The starting design is an antibody Fv with no well-defined predicted position on its target, a HigA-family addiction module antidote protein from Mycobacteriales. All structures and binding outcomes here come from a structure prediction model, and none has been measured in the lab.

Target sequence: MADFAPTHPGEILMTEFLEPMGITQYRIAKAIDVPARRINEIVHGKRAITADTALRLSRALGLTDMFFVNMQAHYDAEIAREKLATELGAIERIA

Starting design: VH: QITLKESGPTLVKPTQTLTLTCTFSGFSLSTDEFGASWIRQPPGKALEWLASIAYSDRKYNNPSLKSRLTVTKDTSKNQVVLTMTNMDPVDTATYYCARPGFLGEDGKMRAVWGQGTLVTVSS VL: DIQMTQSPSSLSTSVGDRVTITCRASQGIDKLLAWYQQKPGKAPKLLIYAASRLASGVASRFSGSGSGTDFTFTISSLQPEDVATYFCQQRSSGPRTFGQGTKLEIK

A model of the two together, with the target as the first chain:
Amino acid sequence: MADFAPTHPGEILMTEFLEPMGITQYRIAKAIDVPARRINEIVHGKRAITADTALRLSRALGLTDMFFVNMQAHYDAEIAREKLATELGAIERIA
Amino acid sequence: QITLKESGPTLVKPTQTLTLTCTFSGFSLSTDEFGASWIRQPPGKALEWLASIAYSDRKYNNPSLKSRLTVTKDTSKNQVVLTMTNMDPVDTATYYCARPGFLGEDGKMRAVWGQGTLVTVSS
Amino acid sequence: DIQMTQSPSSLSTSVGDRVTITCRASQGIDKLLAWYQQKPGKAPKLLIYAASRLASGVASRFSGSGSGTDFTFTISSLQPEDVATYFCQQRSSGPRTFGQGTKLEIK
């Protein structure tokens, strides 16, 4: 169980890349050929980063292709872990 | 030039609540999103992250301090406020507010920390 | 929490020498690591973000590398003004924890 709410990948995109690099949401959206609304929803935590968008973002920002793919997967797992705490606690190891 | 300045009491008695305000200067109100973090450093010791409020108003608190911390943001005043309850002498530290890098109008990235304010907790 | 362990805790070396400081995270943080320089009585100054990217106005003798759990900060040729304490910070998860610091001195 996470002791702390996990950081949405959209927040990481905004705070660790776009803001420090001076890249606007519109500029990154144009650079990767996605609607600007998609980037806005991602940075506000209202939309998951799909594999398609993740690969485009990682390439544009000079990151390994799997950077945002893995980050979204980790976020989704942490959110699921919080929702499923009771169910997961009841599962017995069989291997 | 964007600057952050911490303000609040420098002397607090044990059990009292500390309220610190971080005020951003040189920041245009036409910039519609920002966040901030609070970090402290006891004299001669390592930096300890306390709390953050994101550009989206999402809040994060250091789990070791749990419910003692409240962080809020007032964008109309360009301020972020930290409240820390039940102060103890071990909480004596320099308290900083900070913002991740930000490009100014001159195109230079600025890592922005306030100067810090020493808060002493003693009887 | 993600624990950040810096090595060494202190280092004394000569002007012109190459300095290497390491930071290890207790779990993977991708490249979400920053390096700060702090001089006595001053707020920390960001030198490196995203593991390897120089902050604006930072001298090219500073560099960073690494991904995952193991990170390295390098000063290619130590200058007198580089005397300071250096901190790493992970920025992958909420409690954006710091390493304990490395105090750098000149012999």

Binder residues carry H: for the heavy chain or L: for the light chain, and target residues have no prefix. Numbering runs sequentially along each chain.

## Candidate 1: H:Asn61

Q: What does tyrosine in place of H:Asn61, in CDR-H2, do?

A: Predicted affinity stays about level. The model cannot place the binder reliably with either the small amide or the aromatic ring, so the starting design stands.

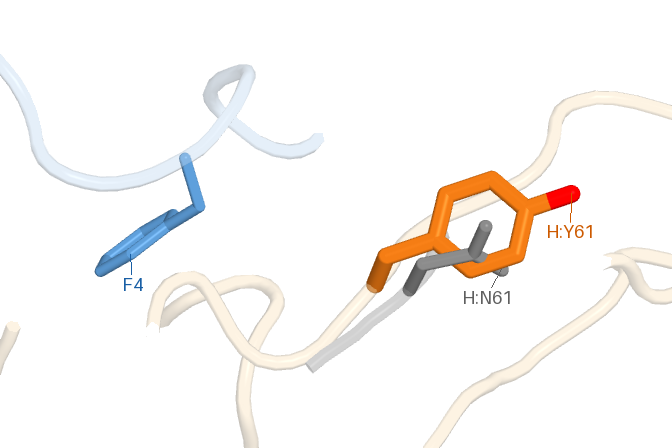
Tyrosine (orange) in place of H:Asn61 (gray), with the target's Phe4 in blue. The close-ups each come from a single predicted structure, whose polar contacts are dashed; the text counts only contacts that most of the models share.

## Candidate 2: H:Met109

Q: How about isoleucine in place of H:Met109, in CDR-H3?

A: This is a better predicted binder and becomes the best design so far. A credible pose emerges, with isoleucine against the target's Pro20 and Gly22. Its branched side chain may settle there more readily than flexible methionine.

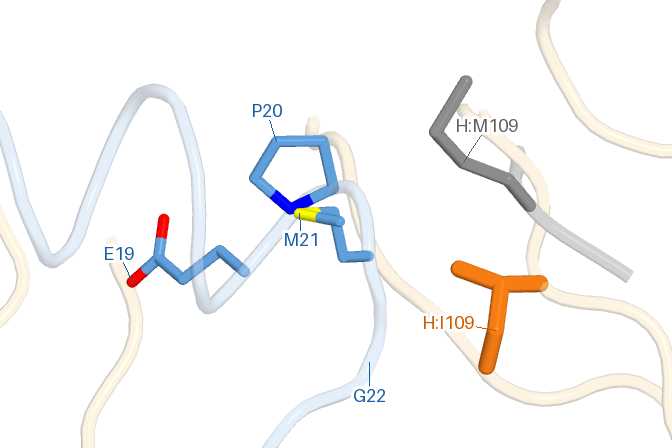
Isoleucine in place of H:Met109, with target residues Glu19 through Gly22.

## Candidate 3: H:Tyr55

Q: What happens with serine in place of H:Tyr55, in CDR-H2?

A: Computed binding goes down sharply, and tyrosine stays. It lies against Glu11, Met14, Thr15 and Val43 and hydrogen-bonds to the Val43 backbone. Serine is probably too short to cover that patch, and the binder's placement becomes uncertain again.

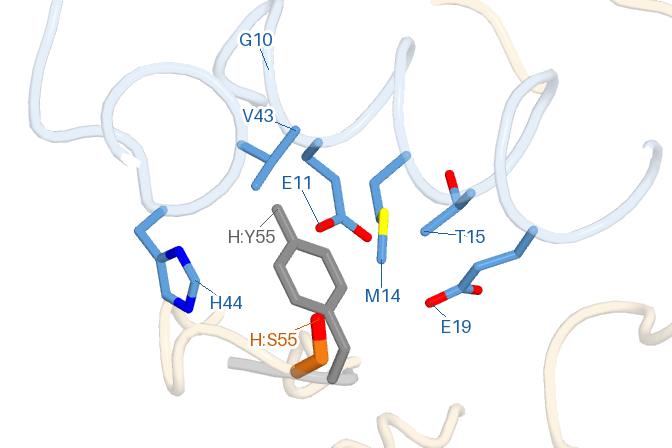
Serine in place of H:Tyr55, with target residues including Glu11, Met14, Thr15 and Val43.

## Candidate 4: L:Lys31

Q: How does isoleucine in place of L:Lys31, in CDR-L1, fare?

A: Predicted affinity rises greatly, and the substitution is kept. Lysine only grazes Phe67, whereas isoleucine nestles against both Phe17 and Phe67. These rings likely suit a hydrophobic neighbour better than a charged one. Elsewhere, H:Pro100 gains contact with Glu19, and L:Arg53 with Met21.

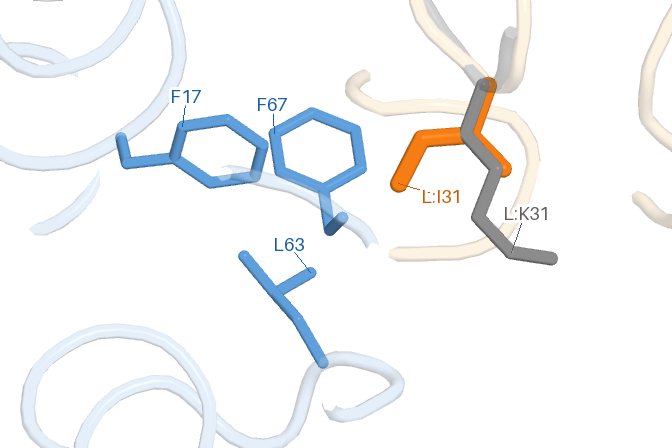
Isoleucine in place of L:Lys31, with the target's Phe17, Leu63 and Phe67.

## Candidate 5: L:Arg53

Q: What follows from serine in place of L:Arg53, in CDR-L2?

A: The result is a poorer predicted binder, so it is set aside. Arginine rests on Met21 and hydrogen-bonds to the backbone of Leu61 and Gly62, while serine holds no lasting contact. Other interactions shift too: L:Ile31 loses Phe17, for example, and L:Arg96 gains a salt bridge to Glu16.

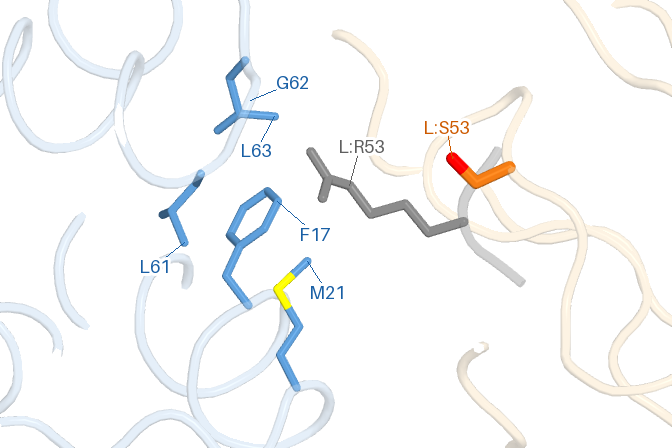
Serine in place of L:Arg53, with target residues including Met21, Leu61 and Gly62.

## Candidate 6: H:Tyr55

Q: And tryptophan in place of H:Tyr55?

A: Predicted affinity falls, and tyrosine is retained. Tryptophan keeps none of its contacts, and nearby H:Arg58 loses its bonds to Ala5 and Glu11. The larger ring system, which lacks the hydroxyl, may not fit where tyrosine does.

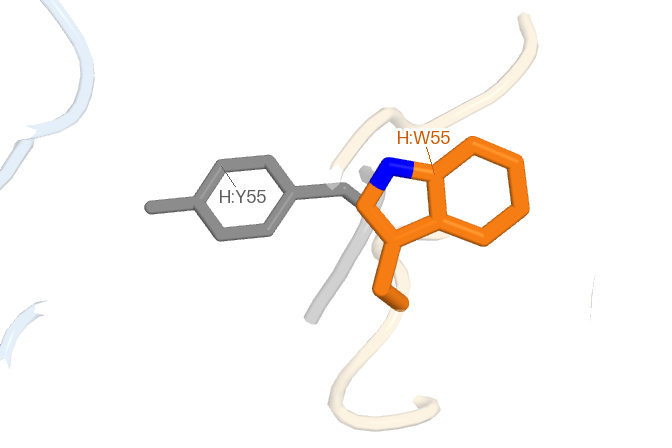
Tryptophan in place of H:Tyr55, with the old binder laid onto the new pose and no target residue close enough to draw.

## Candidate 7: L:Arg91

Q: What does glycine in place of L:Arg91, in CDR-L3, do?

A: It gives a much poorer predicted binder and is dropped. Arginine presses against Glu16 and forms a salt bridge with it, but glycine merely brushes Ile12 and Glu16. L:Arg96 picks up a bridge to Glu16, apparently too little to compensate, and contacts with Phe4 and Met21 are lost elsewhere.

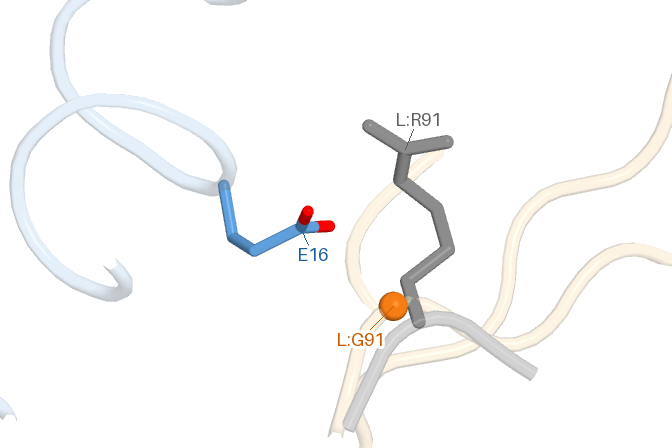
Glycine in place of L:Arg91, with the target's Glu16.

## Candidate 8: L:Arg53

Q: How does glutamine in place of L:Arg53 compare?

A: Computed binding goes down, so arginine remains. Although longer than serine, glutamine also fails to hold Met21, Leu61 or Gly62. This suggests that the site needs arginine's reach, and perhaps its charge.

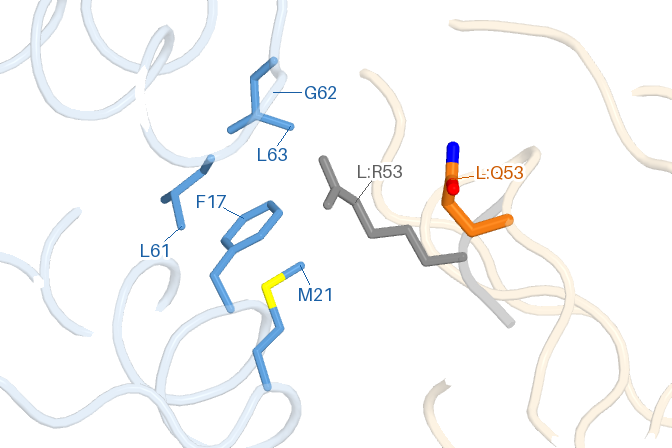
Glutamine in place of L:Arg53, with target residues including Met21, Leu61 and Gly62.

## Candidate 9: H:Phe102

Q: What about tyrosine in place of H:Phe102, in CDR-H3?

A: Predicted affinity is essentially unchanged, and phenylalanine stays. It sits against Glu19, which tyrosine only skims. Neither the added hydroxyl nor the looser contact seems to matter much.

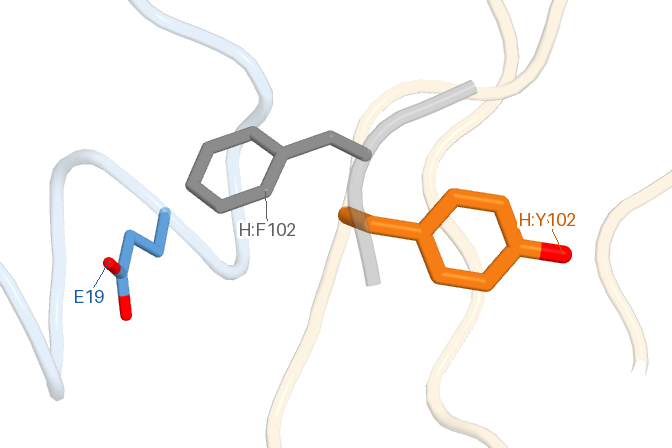
Tyrosine in place of H:Phe102, with the target's Glu19.

## Candidate 10: L:Arg91

Q: What happens with phenylalanine in place of L:Arg91?

A: Predicted affinity falls steeply, and the candidate is discarded. The model no longer finds a dependable pose. Phenylalanine offers bulk but cannot form arginine's salt bridge, and its ring is probably a poor neighbour for acidic Glu16.

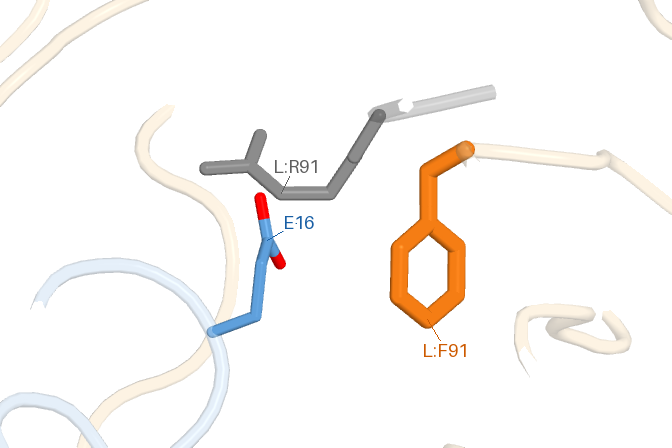
Phenylalanine in place of L:Arg91, with the target's Glu16.

## Candidate 11: H:Ile109

Q: How does lysine in place of H:Ile109 fare?

A: Computed binding holds roughly steady, so isoleucine stays. In the best design so far it contacts Gly22, whereas lysine has no consistent partner. With L:Ile31 present, the interface may depend little on this position.

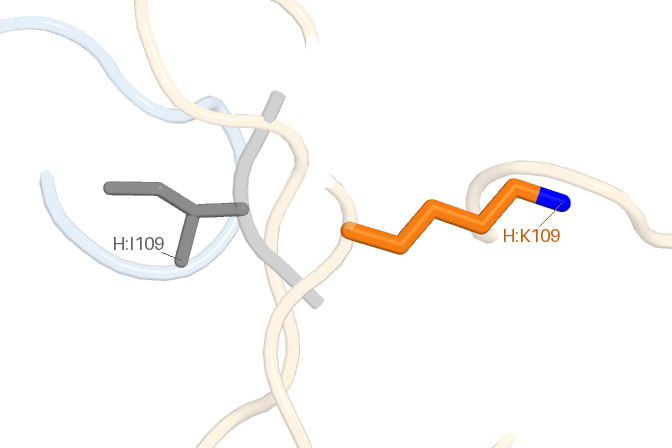
Lysine in place of H:Ile109, with the old binder laid onto the new pose and no target residue near enough to show.

## Candidate 12: H:Arg58

Q: What comes of threonine in place of H:Arg58, in CDR-H2?

A: It is a comparable predicted binder and is not adopted. Arginine touches Ala5, hydrogen-bonds to the backbone of Ala5 and Pro6, and forms a salt bridge with Glu11. Threonine keeps none of this, so the contacts do not explain the result.

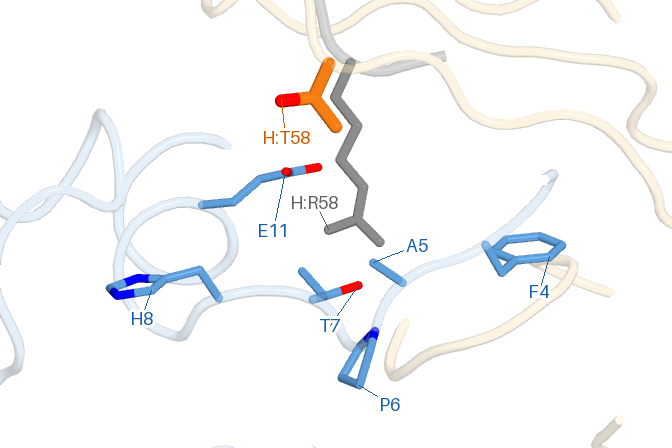
Threonine in place of H:Arg58, with target residues including Ala5, Pro6 and Glu11.

## Candidate 13: H:Ile109

Q: And leucine in place of H:Ile109?

A: Predicted affinity hardly moves, and isoleucine is retained. Leucine trades the packing against Gly22 for glancing contact with Glu19, Pro20 and Gly22, while H:Trp49 loses Phe4. The position again looks tolerant in this design.

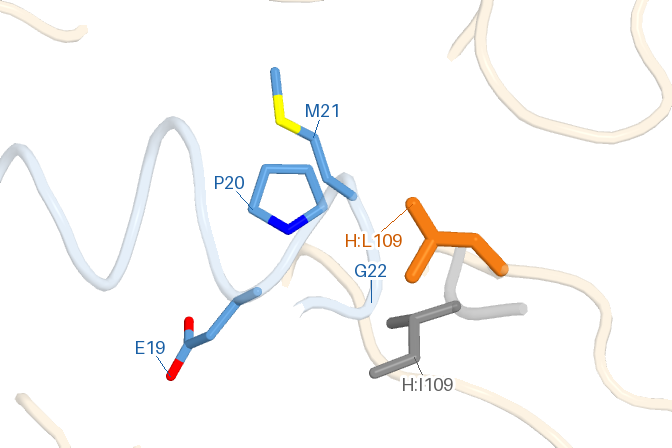
Leucine in place of H:Ile109, with target residues Glu19 through Gly22.

## Candidate 14: L:Arg91

Q: What does asparagine in place of L:Arg91 do?

A: Computed binding goes down, and arginine stays. Asparagine still lies against Glu16 but makes no salt bridge, and L:Arg53 slips off Met21. Keeping a polar side chain against Glu16 may be why it costs less than glycine or phenylalanine.

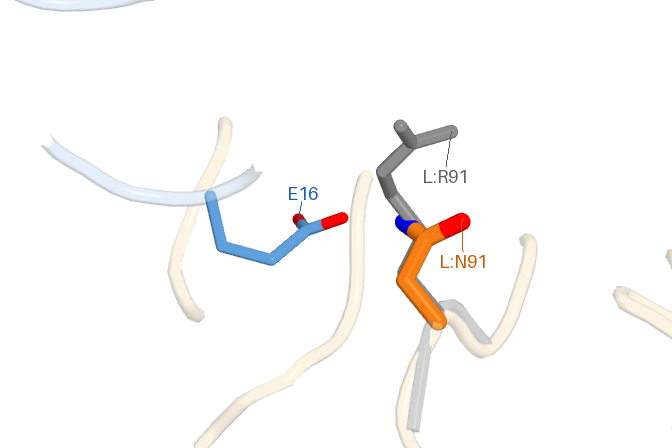
Asparagine in place of L:Arg91, with the target's Glu16.

## Candidate 15: L:Pro95

Q: How about alanine in place of L:Pro95, in CDR-L3?

A: Predicted affinity rises, making this the best design so far. Proline packs against Phe4 and alanine scarcely reaches it, so local contact does not account for the gain. L:Arg96 moves its salt bridge from Glu11 to Glu16, and H:Arg58 also loses its bridge to Glu11. Removing the rigid proline may let the loop settle more favorably, though the same Glu16 bridge appears in poorer candidates too.

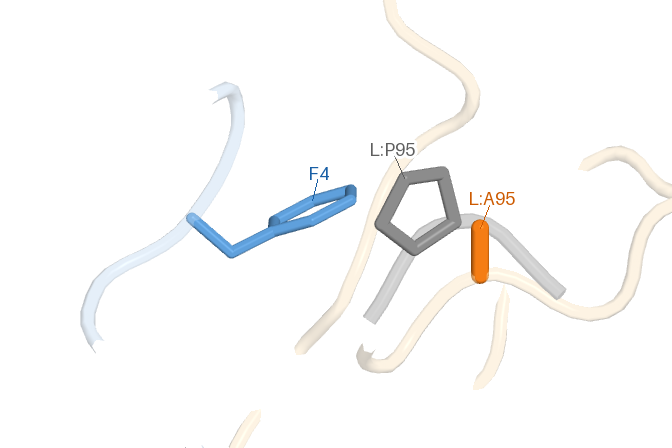
Alanine in place of L:Pro95, with the target's Phe4.

## Candidate 16: H:Arg58

Q: What happens with isoleucine in place of H:Arg58?

A: This is a poorer predicted binder and is not kept. Isoleucine gives up the hydrogen bonds to Ala5 and Pro6 and only grazes Glu11, although L:Ala95 now packs against Phe4. Threonine loses those bonds without penalty, so the cause may be isoleucine's nonpolar character or the changed setting with L:Ala95.

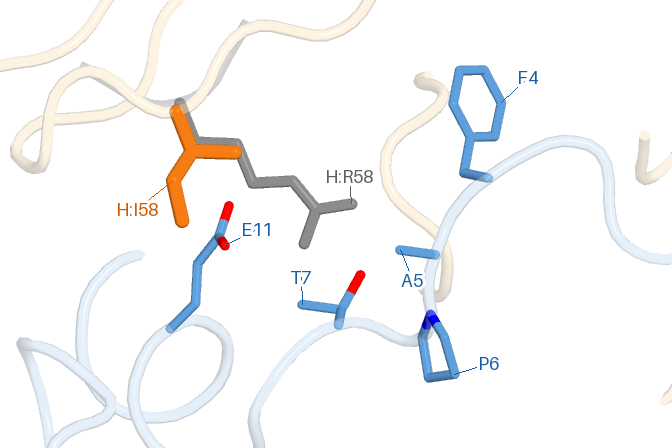
Isoleucine in place of H:Arg58, with target residues including Ala5, Pro6 and Glu11.

## What the predictions favor

The best design overall is candidate 15, which combines H:Ile109, L:Ile31 and L:Ala95. It is a far better predicted binder than the start, with a confidently modelled interface.

Final design: VH: QITLKESGPTLVKPTQTLTLTCTFSGFSLSTDEFGASWIRQPPGKALEWLASIAYSDRKYNNPSLKSRLTVTKDTSKNQVVLTMTNMDPVDTATYYCARPGFLGEDGKIRAVWGQGTLVTVSS VL: DIQMTQSPSSLSTSVGDRVTITCRASQGIDILLAWYQQKPGKAPKLLIYAASRLASGVASRFSGSGSGTDFTFTISSLQPEDVATYFCQQRSSGARTFGQGTKLEIK

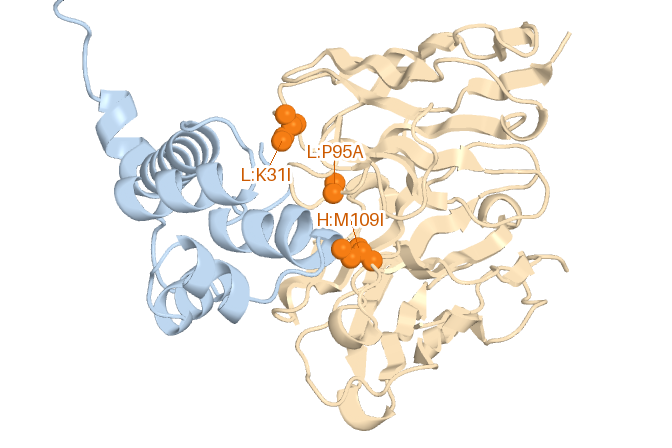
The whole final complex, with the target pale blue, the binder pale orange and side chains that differ from the start as orange spheres.

Against this target, the predictions favor a few well-matched anchors. Hydrophobic L:Ile31 meets Phe17 and Phe67, and H:Tyr55 covers the patch around Met14 and Val43. Positively charged L:Arg91 pairs with Glu16, joined by L:Arg96, while the long L:Arg53 reaches Met21 and the backbone of Leu61 and Gly62.

Alanine is preferred to proline at L:95. Isoleucine improves on methionine at H:109, though lysine and leucine do about as well once L:Ile31 is present. H:102 accepts phenylalanine or tyrosine.

The substitutions to avoid, by these predictions, are uncharged residues at L:91, shorter neutral ones at L:53, serine or tryptophan at H:55, isoleucine at H:58, and a return to lysine at L:31 beside the target's aromatic patch.